# Mutating a minibinder against a cyanobacterial S1 motif domain-containing protein

The starting design was an 87-residue helical minibinder, set against an S1 motif domain-containing protein from Cyanophyceae (possibly just one domain of it). All structures and outcomes here came from computational prediction and may not match real binding.

Target: MMHPDEVNKRFPRGKKVCGIVCQHRHFGLFVEIPGTDILGLVDTTGYKSTDSYPEIGSEIEVTILQFRDSENPLKRHFRLGVNSAIFSTDI

Starting design: MNREEIRKINIRLAREMIRYLREEDKEGIKRVIREARRLGSDPEFRRALRENGMEDKFLKVKDILEAWPELDKEILIDLLEKFLAQQ

This is the structural model for those sequences.
Amino acid sequence: MMHPDEVNKRFPRGKKVCGIVCQHRHFGLFVEIPGTDILGLVDTTGYKSTDSYPEIGSEIEVTILQFRDSENPLKRHFRLGVNSAIFSTDI
Amino acid sequence: MNREEIRKINIRLAREMIRYLREEDKEGIKRVIREARRLGSDPEFRRALRENGMEDKFLKVKDILEAWPELDKEILIDLLEKFLAQQ
Repeated sequence: MMHPDEVNKRFPRGKKVCGIVCQHRHFGLFVEIPGTDILGLVDTTGYKSTDSYPEIGSEIEVTILQFRDSENPLKRHFRLGVNSAIFSTDI
Repeated sequence: MNREEIRKINIRLAREMIRYLREEDKEGIKRVIREARRLGSDPEFRRALRENGMEDKFLKVKDILEAWPELDKEILIDLLEKFLAQQ
């Protein structure tokens, strides 16, 4: 498990990385960040439905907004940003 | 049940959850989640959601509530406040 100092060194705020969409929720996308065991969350509360979401398994470019550390490693998360262009407009 | 009554239910669930998260009232949190699950399993409520085009809105607030305790209270409150701003 990566130490928080190493996480912040490798994944500073503003860094763009490739993530893999692994779960759709009505409030967000969970995204796997390769090379880590830390999930990312893209906030999608502004969208009316999940119909426009990128497919599970697709690669999307994400921007690190924040690392949310936790004493429980399974609760560690990145907050991620994305370009709205990853959402389909033709559903 | 009409669209406005459903909207008021969604707002109440979100507001109560925010309050319990801020108070760190775990029993209150569990009660709100249990209530959302009860509504989501009620065939009559499900029908009212479909008839009023409110399924996605209800499922959104329910999903946020059910992300406790996986997501921390600051993330959950932020999501719930954004949900409320859209109601």

The binder's helix 4 lay across the target's Arg25, His26 and Phe27, and Leu71, in the following loop, rested against target Phe27, Phe30 and His77. Helix 5 faced target Asp43, Thr45, Arg68 and Arg79. All mutations were in the binder, and each variant was built on and compared with the incumbent, the best design so far.

## Trp68Tyr

Trp68, in helix 4, had no stable contact with the target. With Trp68Tyr in place, predicted binding stayed about level, and the starting design was kept. Tyrosine made no lasting contact either, which probably explains why the aromatic swap mattered little.

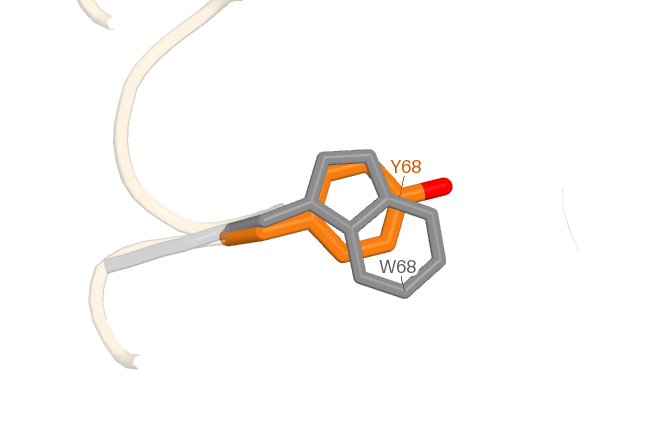
Trp68Tyr, with the old side chain gray and the new one orange; target residues, blue in the close-ups, are too distant to appear here. The close-ups each come from a single predicted structure, whose polar contacts are dashed; some don't hold up in repeat predictions, and the text doesn't count them.

## Pro69Ile + Gln86Leu

The backbone of Pro69, in helix 4, hydrogen-bonded to target Lys75, and Gln86, in helix 5, to the backbone of target Thr45. Following these mutations, the binder was predicted to bind far more tightly and became the incumbent. Leu86 lay against Thr45, Ile69 only grazed Lys75, and binder Glu70 gained a salt bridge to target Arg25. Nonpolar contact with threonine's methyl group and a backbone freed from proline could both have helped.

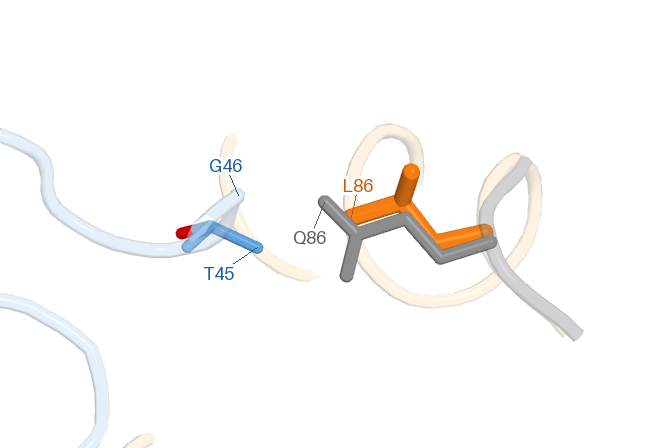
Gln86Leu beside target Thr45 and Gly46.

## Trp68Tyr + Ile69Pro

Trp68 and Ile69 each brushed target Lys75. Against the target, this variant was predicted to perform worse than the incumbent. Tyr68 drew away, Pro69 still brushed Lys75, and binder Glu70 lost its salt bridge. Since Trp68Tyr had been neutral earlier, the restored proline was the likelier cause.

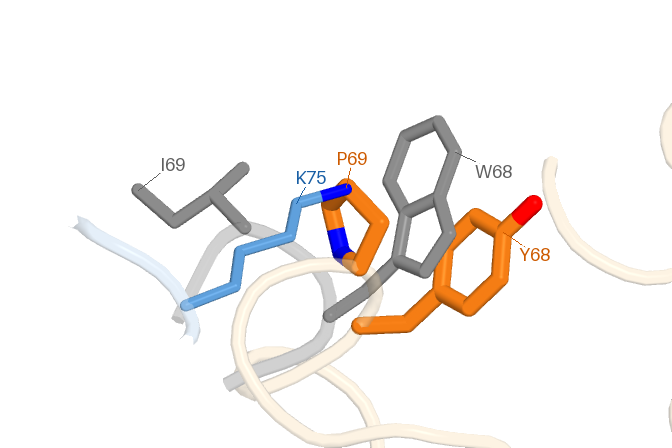
Ile69Pro + Trp68Tyr near target Lys75.

## Leu59Thr + Lys60Ile

Both helix 4 residues leaned on target His26. Lys60 also touched target Thr45 and hydrogen-bonded to the backbone of Thr45 and Tyr47. With these mutations in place, predicted binding fell sharply. Thr59 still met His26, but Ile60 hardly reached the target. Isoleucine has no amino group to offer backbone carbonyls, a plausible source of the loss.

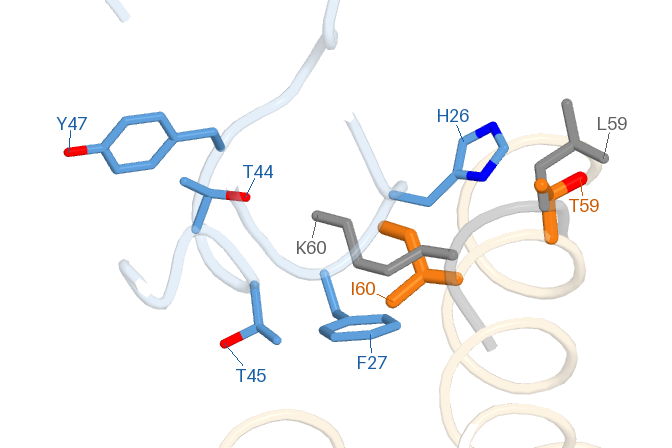
Lys60Ile + Leu59Thr with target His26, Phe27, Thr44, Thr45 and Tyr47.

## Asp72Gly + Lys82Gln + Leu86Phe

Asp72, in the loop, formed a salt bridge with target Arg68, and Lys82, in helix 5, with target Asp43. Lys82 and Leu86 both touched target Thr45. Following these mutations, the binder was expected to bind less tightly. Gly72 and Gln82 could not keep the charge pairs, though Gln82 stayed against Asp43 and Thr45, and Phe86 shifted to target Gly46. The missing charges may explain the decline, but no mutation was tested separately.

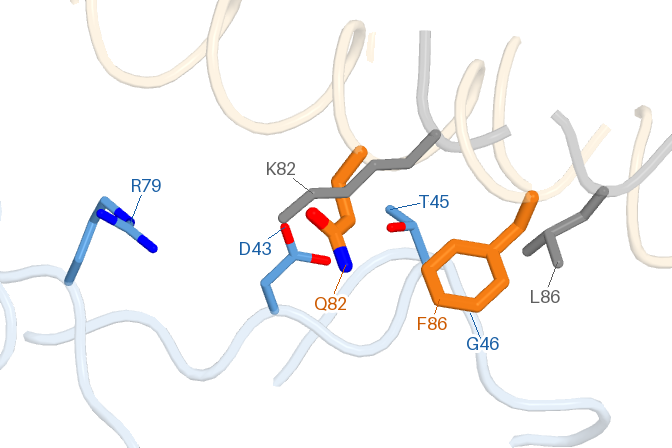
Lys82Gln + Leu86Phe with target Asp43, Thr45, Gly46 and Arg79.

## Glu24Asp + Leu59Ala + Ile75Val

Glu24 sat in a loop with no lasting target contact, Leu59 touched target His26, and Ile75, in helix 5, lay against target Arg68 and Arg79. This variant was predicted to outperform the incumbent, and replaced it. All three shorter side chains kept the same contacts, or lack of them, so the gain had no evident explanation.

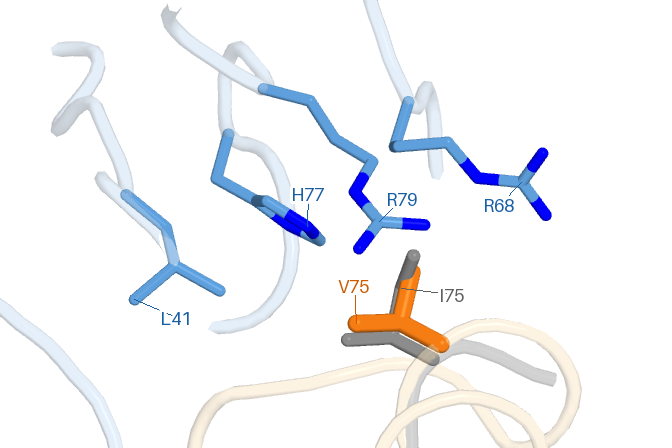
Ile75Val among target Leu41, Arg68, His77 and Arg79.

## Leu79Gly

Leu79, in helix 5, rested on target Phe27. With Leu79Gly in place, predicted binding dropped steeply. Gly79 lost touch with the target, binder Leu71 left target Phe30, and binder Asp72 and Glu74 lost their salt bridges to target Arg68. Glycine probably both uncovered the aromatic ring and loosened the helix.

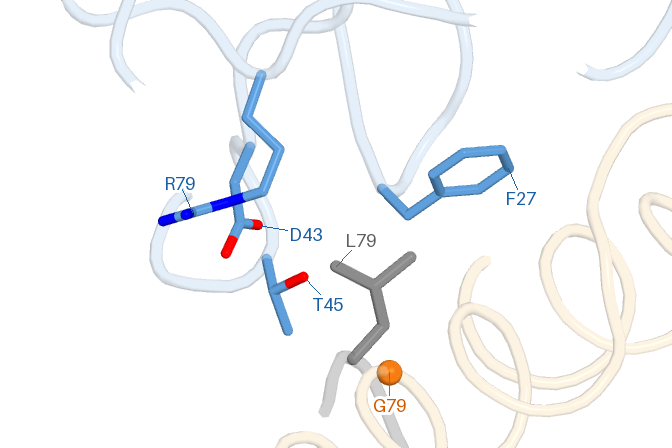
Leu79Gly with target Phe27, Asp43, Thr45 and Arg79.

## Ile64Phe + Asp72Leu

Ile64, in helix 4, touched target Phe27, while Asp72 paired with target Arg68. Following these mutations, the binder was predicted to bind much less tightly. Phe64 reached target Thr45 as well, and binder Lys60 lost its side-on contact there. Leu72 lay against target Arg68, Ser70 and Lys75. Crowding by the ring, or a greasy residue replacing an acid among basic ones, could have been responsible.

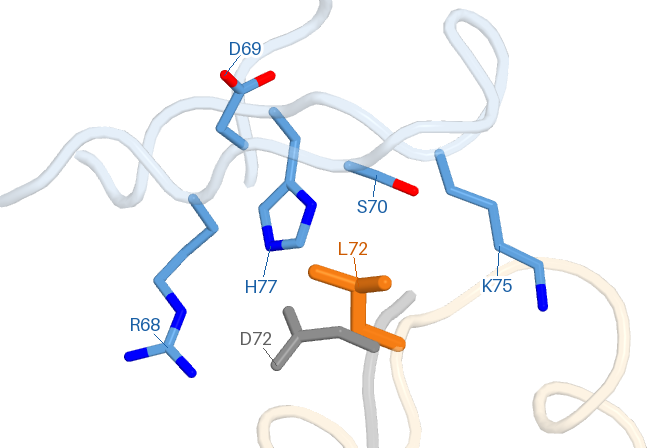
Asp72Leu with target Arg68, Asp69, Ser70, Lys75 and His77.

## Lys60Leu + Glu66Asp + Val75Asn

Lys60 bonded to the target backbone at Thr45 and Tyr47, Glu66 in helix 4 skimmed target Arg25, and Val75 touched target Arg68 and Arg79. Against the target, this variant was predicted to do far worse than the incumbent. Asp66 still skimmed Arg25, and Asn75 hydrogen-bonded to target His77 and Arg79. Leu60 lay on target His26 and Phe27 without lysine's hydrogen bonds, a loss that may have outweighed anything Asn75 added.

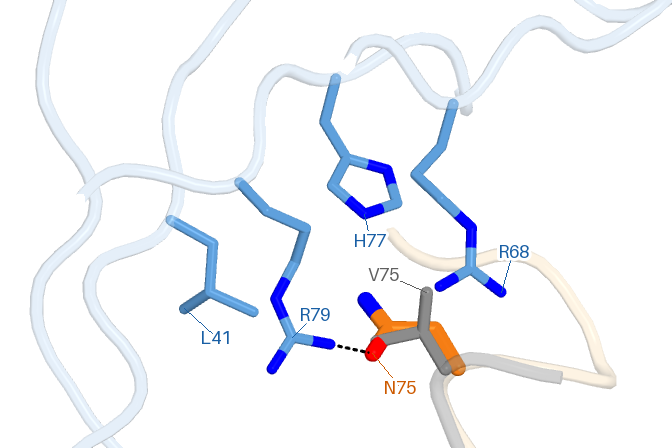
Val75Asn among target Leu41, Arg68, His77 and Arg79.

## Asp63Tyr + Glu66Tyr

Asp63, in helix 4, nestled against target Arg25, His26 and Phe27, forming a salt bridge to Arg25 and hydrogen bonds to His26's backbone and side chain. Glu66 was at the fringe of Arg25. With both tyrosines in place, predicted binding fell heavily. The binder could not be placed reliably, so its new contacts were unknown. A bulky ring probably could not replace the small, closely bonded aspartate.

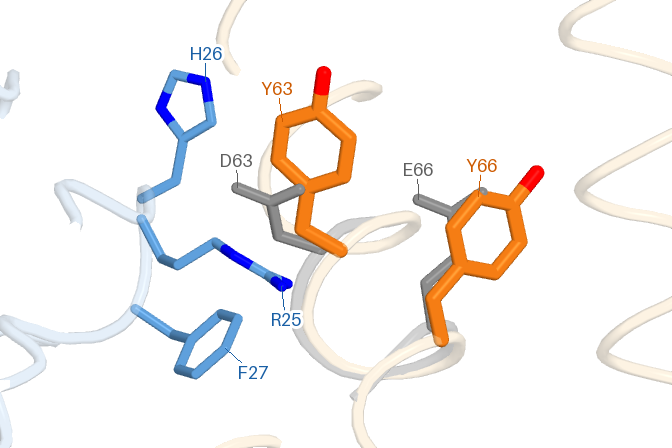
Asp63Tyr + Glu66Tyr with target Arg25, His26 and Phe27.

## Leu71Tyr

Leu71 sat among target Phe27, Phe30, Leu41 and His77. Following Leu71Tyr, the binder was expected to bind far less tightly, and no trustworthy complex emerged. This largely hydrophobic pocket likely had no room for a longer, hydroxyl-tipped ring.

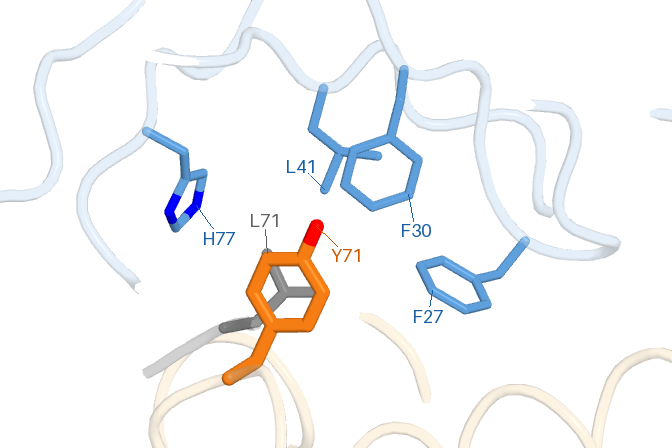
Leu71Tyr with target Phe27, Phe30, Leu41 and His77.

## Lys60Gln + Glu74Tyr

Lys60 hydrogen-bonded to the backbone of target Thr45 and Tyr47, and Glu74, in helix 5, formed a salt bridge with target Arg68. This variant was predicted to perform much worse than the incumbent. Gln60 bonded to the backbone of target His26 and Thr45 but missed Tyr47, while Tyr74 only grazed Arg68. Either lost charge might have mattered.

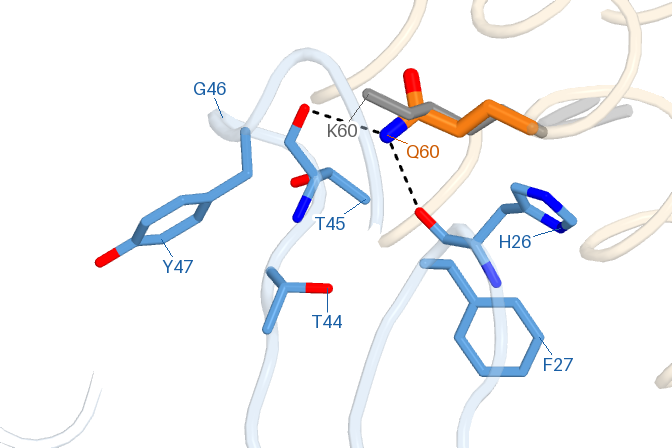
Lys60Gln with target His26, Phe27 and Thr44 through Tyr47.

## Glu66Tyr + Ala67Val + Asp72Glu

Glu66 skimmed target Arg25, Ala67 in helix 4 lay on target Phe27, and Asp72 paired with target Arg68. With these mutations in place, predicted binding fell sharply, and the binder's position became uncertain. Valine may have been too large beside Phe27, though Tyr66 had also appeared in an earlier variant that could not be placed.

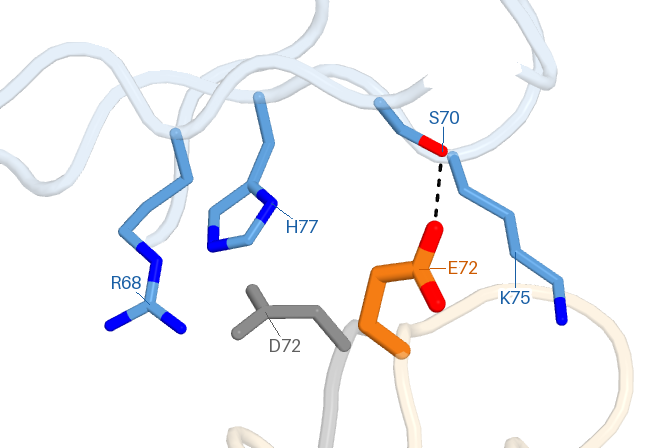
Asp72Glu with target Arg68, Ser70, Lys75 and His77.

## Lys60Glu

Lys60 reached past target His26 to the backbone of Thr45 and Tyr47. Following this charge reversal, the binder was predicted to bind much less tightly. Glu60 kept His26 and bonded to the backbone of target Gly46, but lost lysine's hydrogen bonds. This lone mutation supported the inference from the isoleucine, leucine and glutamine variants that the site favored a long, positively charged donor.

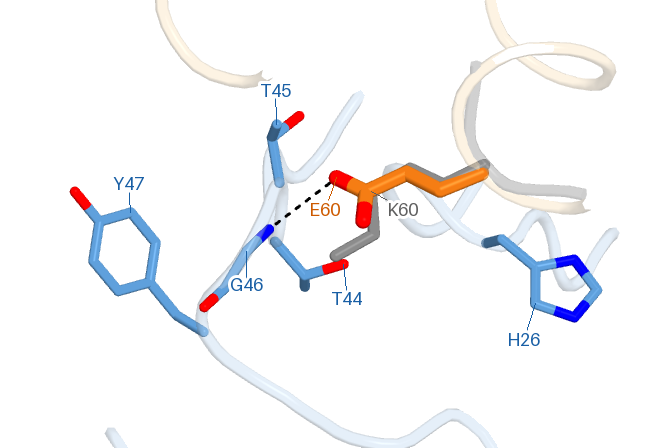
Lys60Glu with target His26 and Thr44 through Tyr47.

## Val75Thr

Val75 lay against target Arg68 and Arg79. Against the target, the Val75Thr variant was predicted to perform better, and it became the incumbent. Thr75 stayed against Arg79 and hydrogen-bonded to target His77, while binder Leu71 gained a backbone hydrogen bond to target Lys75. Threonine probably suited this polar patch by adding a hydroxyl while keeping valine's shape. Asn75 had also bonded to His77, but its accompanying mutations obscured its own effect.

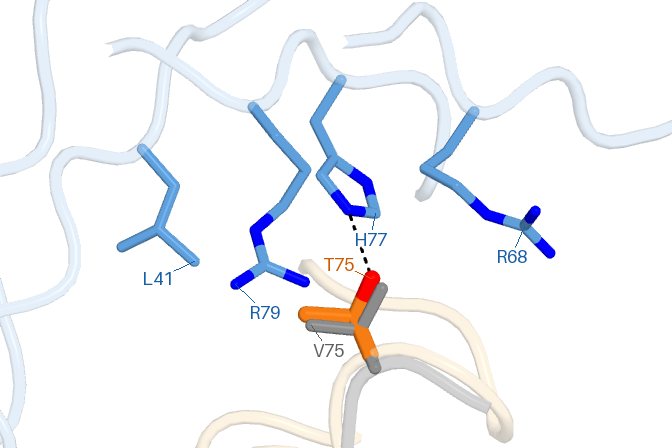
Val75Thr among target Leu41, Arg68, His77 and Arg79.

## Asp63Leu + Leu71Gln

Asp63 bonded to target Arg25 and His26, and Leu71 filled the pocket beside target Phe27 and Phe30. With these mutations in place, predicted binding dropped steeply, leaving no dependable model of the complex. A nonpolar residue at the hydrogen-bonding site and a polar one in the hydrophobic pocket were both likely mismatches.

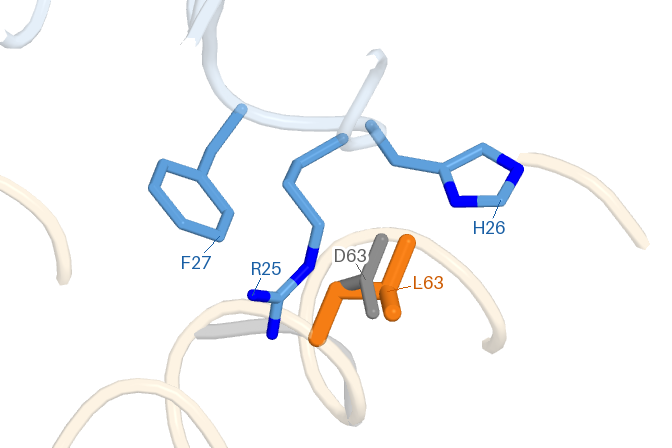
Asp63Leu, overlaid on the earlier design's pose, with target Arg25, His26 and Phe27.

## Ala59Thr

Ala59 touched target His26. Following Ala59Thr, the binder was expected to bind about as tightly as the incumbent, which was retained. Thr59 kept that contact, as leucine and alanine had, suggesting a tolerant position. Binder Asp63 lost its salt bridge to target Arg25, perhaps offset by Glu74 gaining one to target Arg68.

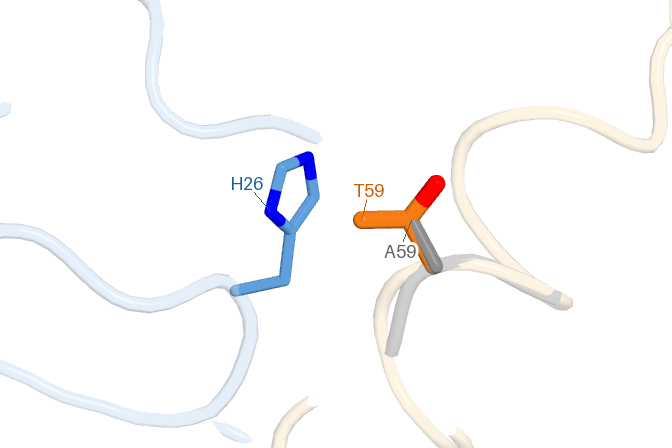
Ala59Thr beside target His26.

## Ile64Glu + Glu70Thr + Leu86Phe

Ile64 touched target Phe27, and Leu86 target Thr45. Glu70, in helix 4, paired with target Arg25 and lay against Phe30. This variant was predicted to perform far worse than the incumbent. Glu64 put a charge against Phe27, Thr70 kept Phe30 but lost the salt bridge, and Phe86 spread onto target Gly46. The first two changes seemed the likelier causes, though none was isolated.

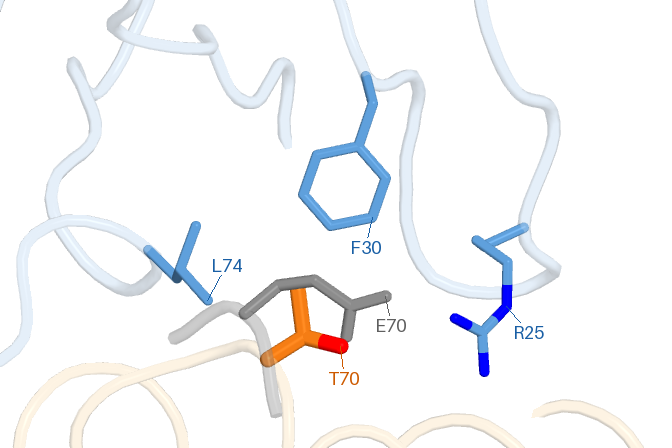
Glu70Thr with target Arg25, Phe30 and Leu74.

## The final design and what the target favored

The best design carried Glu24Asp + Leu59Ala + Pro69Ile + Ile75Thr + Gln86Leu. It was predicted to bind far better than the start, with a confidently modelled interface.

Final design: MNREEIRKINIRLAREMIRYLREDDKEGIKRVIREARRLGSDPEFRRALRENGMEDKFAKVKDILEAWIELDKETLIDLLEKFLALQ

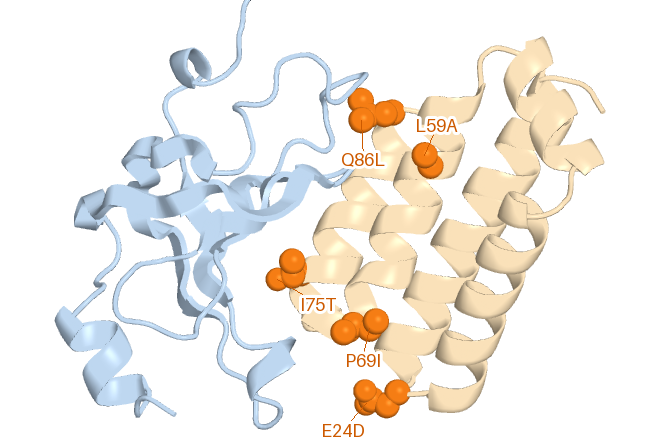
The final complex, with the target pale blue, the binder pale orange and side chains that differ from the start as orange spheres.

The predictions favored a close-fitting nonpolar core around target Phe27, made of binder Ile64, Ala67, Leu71 and Leu79. Around it they favored Lys60 for the target backbone at Thr45 and Tyr47, Asp63 for target Arg25 and His26, and small, polar Thr75 for target His77. Single mutations supported the choices at binder positions 60, 71, 75 and 79.

Evidence from combined mutations also favored acids at binder positions 70 and 72, facing target Arg25 and Arg68, Lys82 opposite target Asp43, and Leu86 on target Thr45. Binder position 59 accepted alanine or threonine, and position 68, in the starting design, tryptophan or tyrosine. The predictions argued against replacing Lys60 or Asp63, restoring Pro69, and enlarging, hollowing out or adding polarity to the core around target Phe27.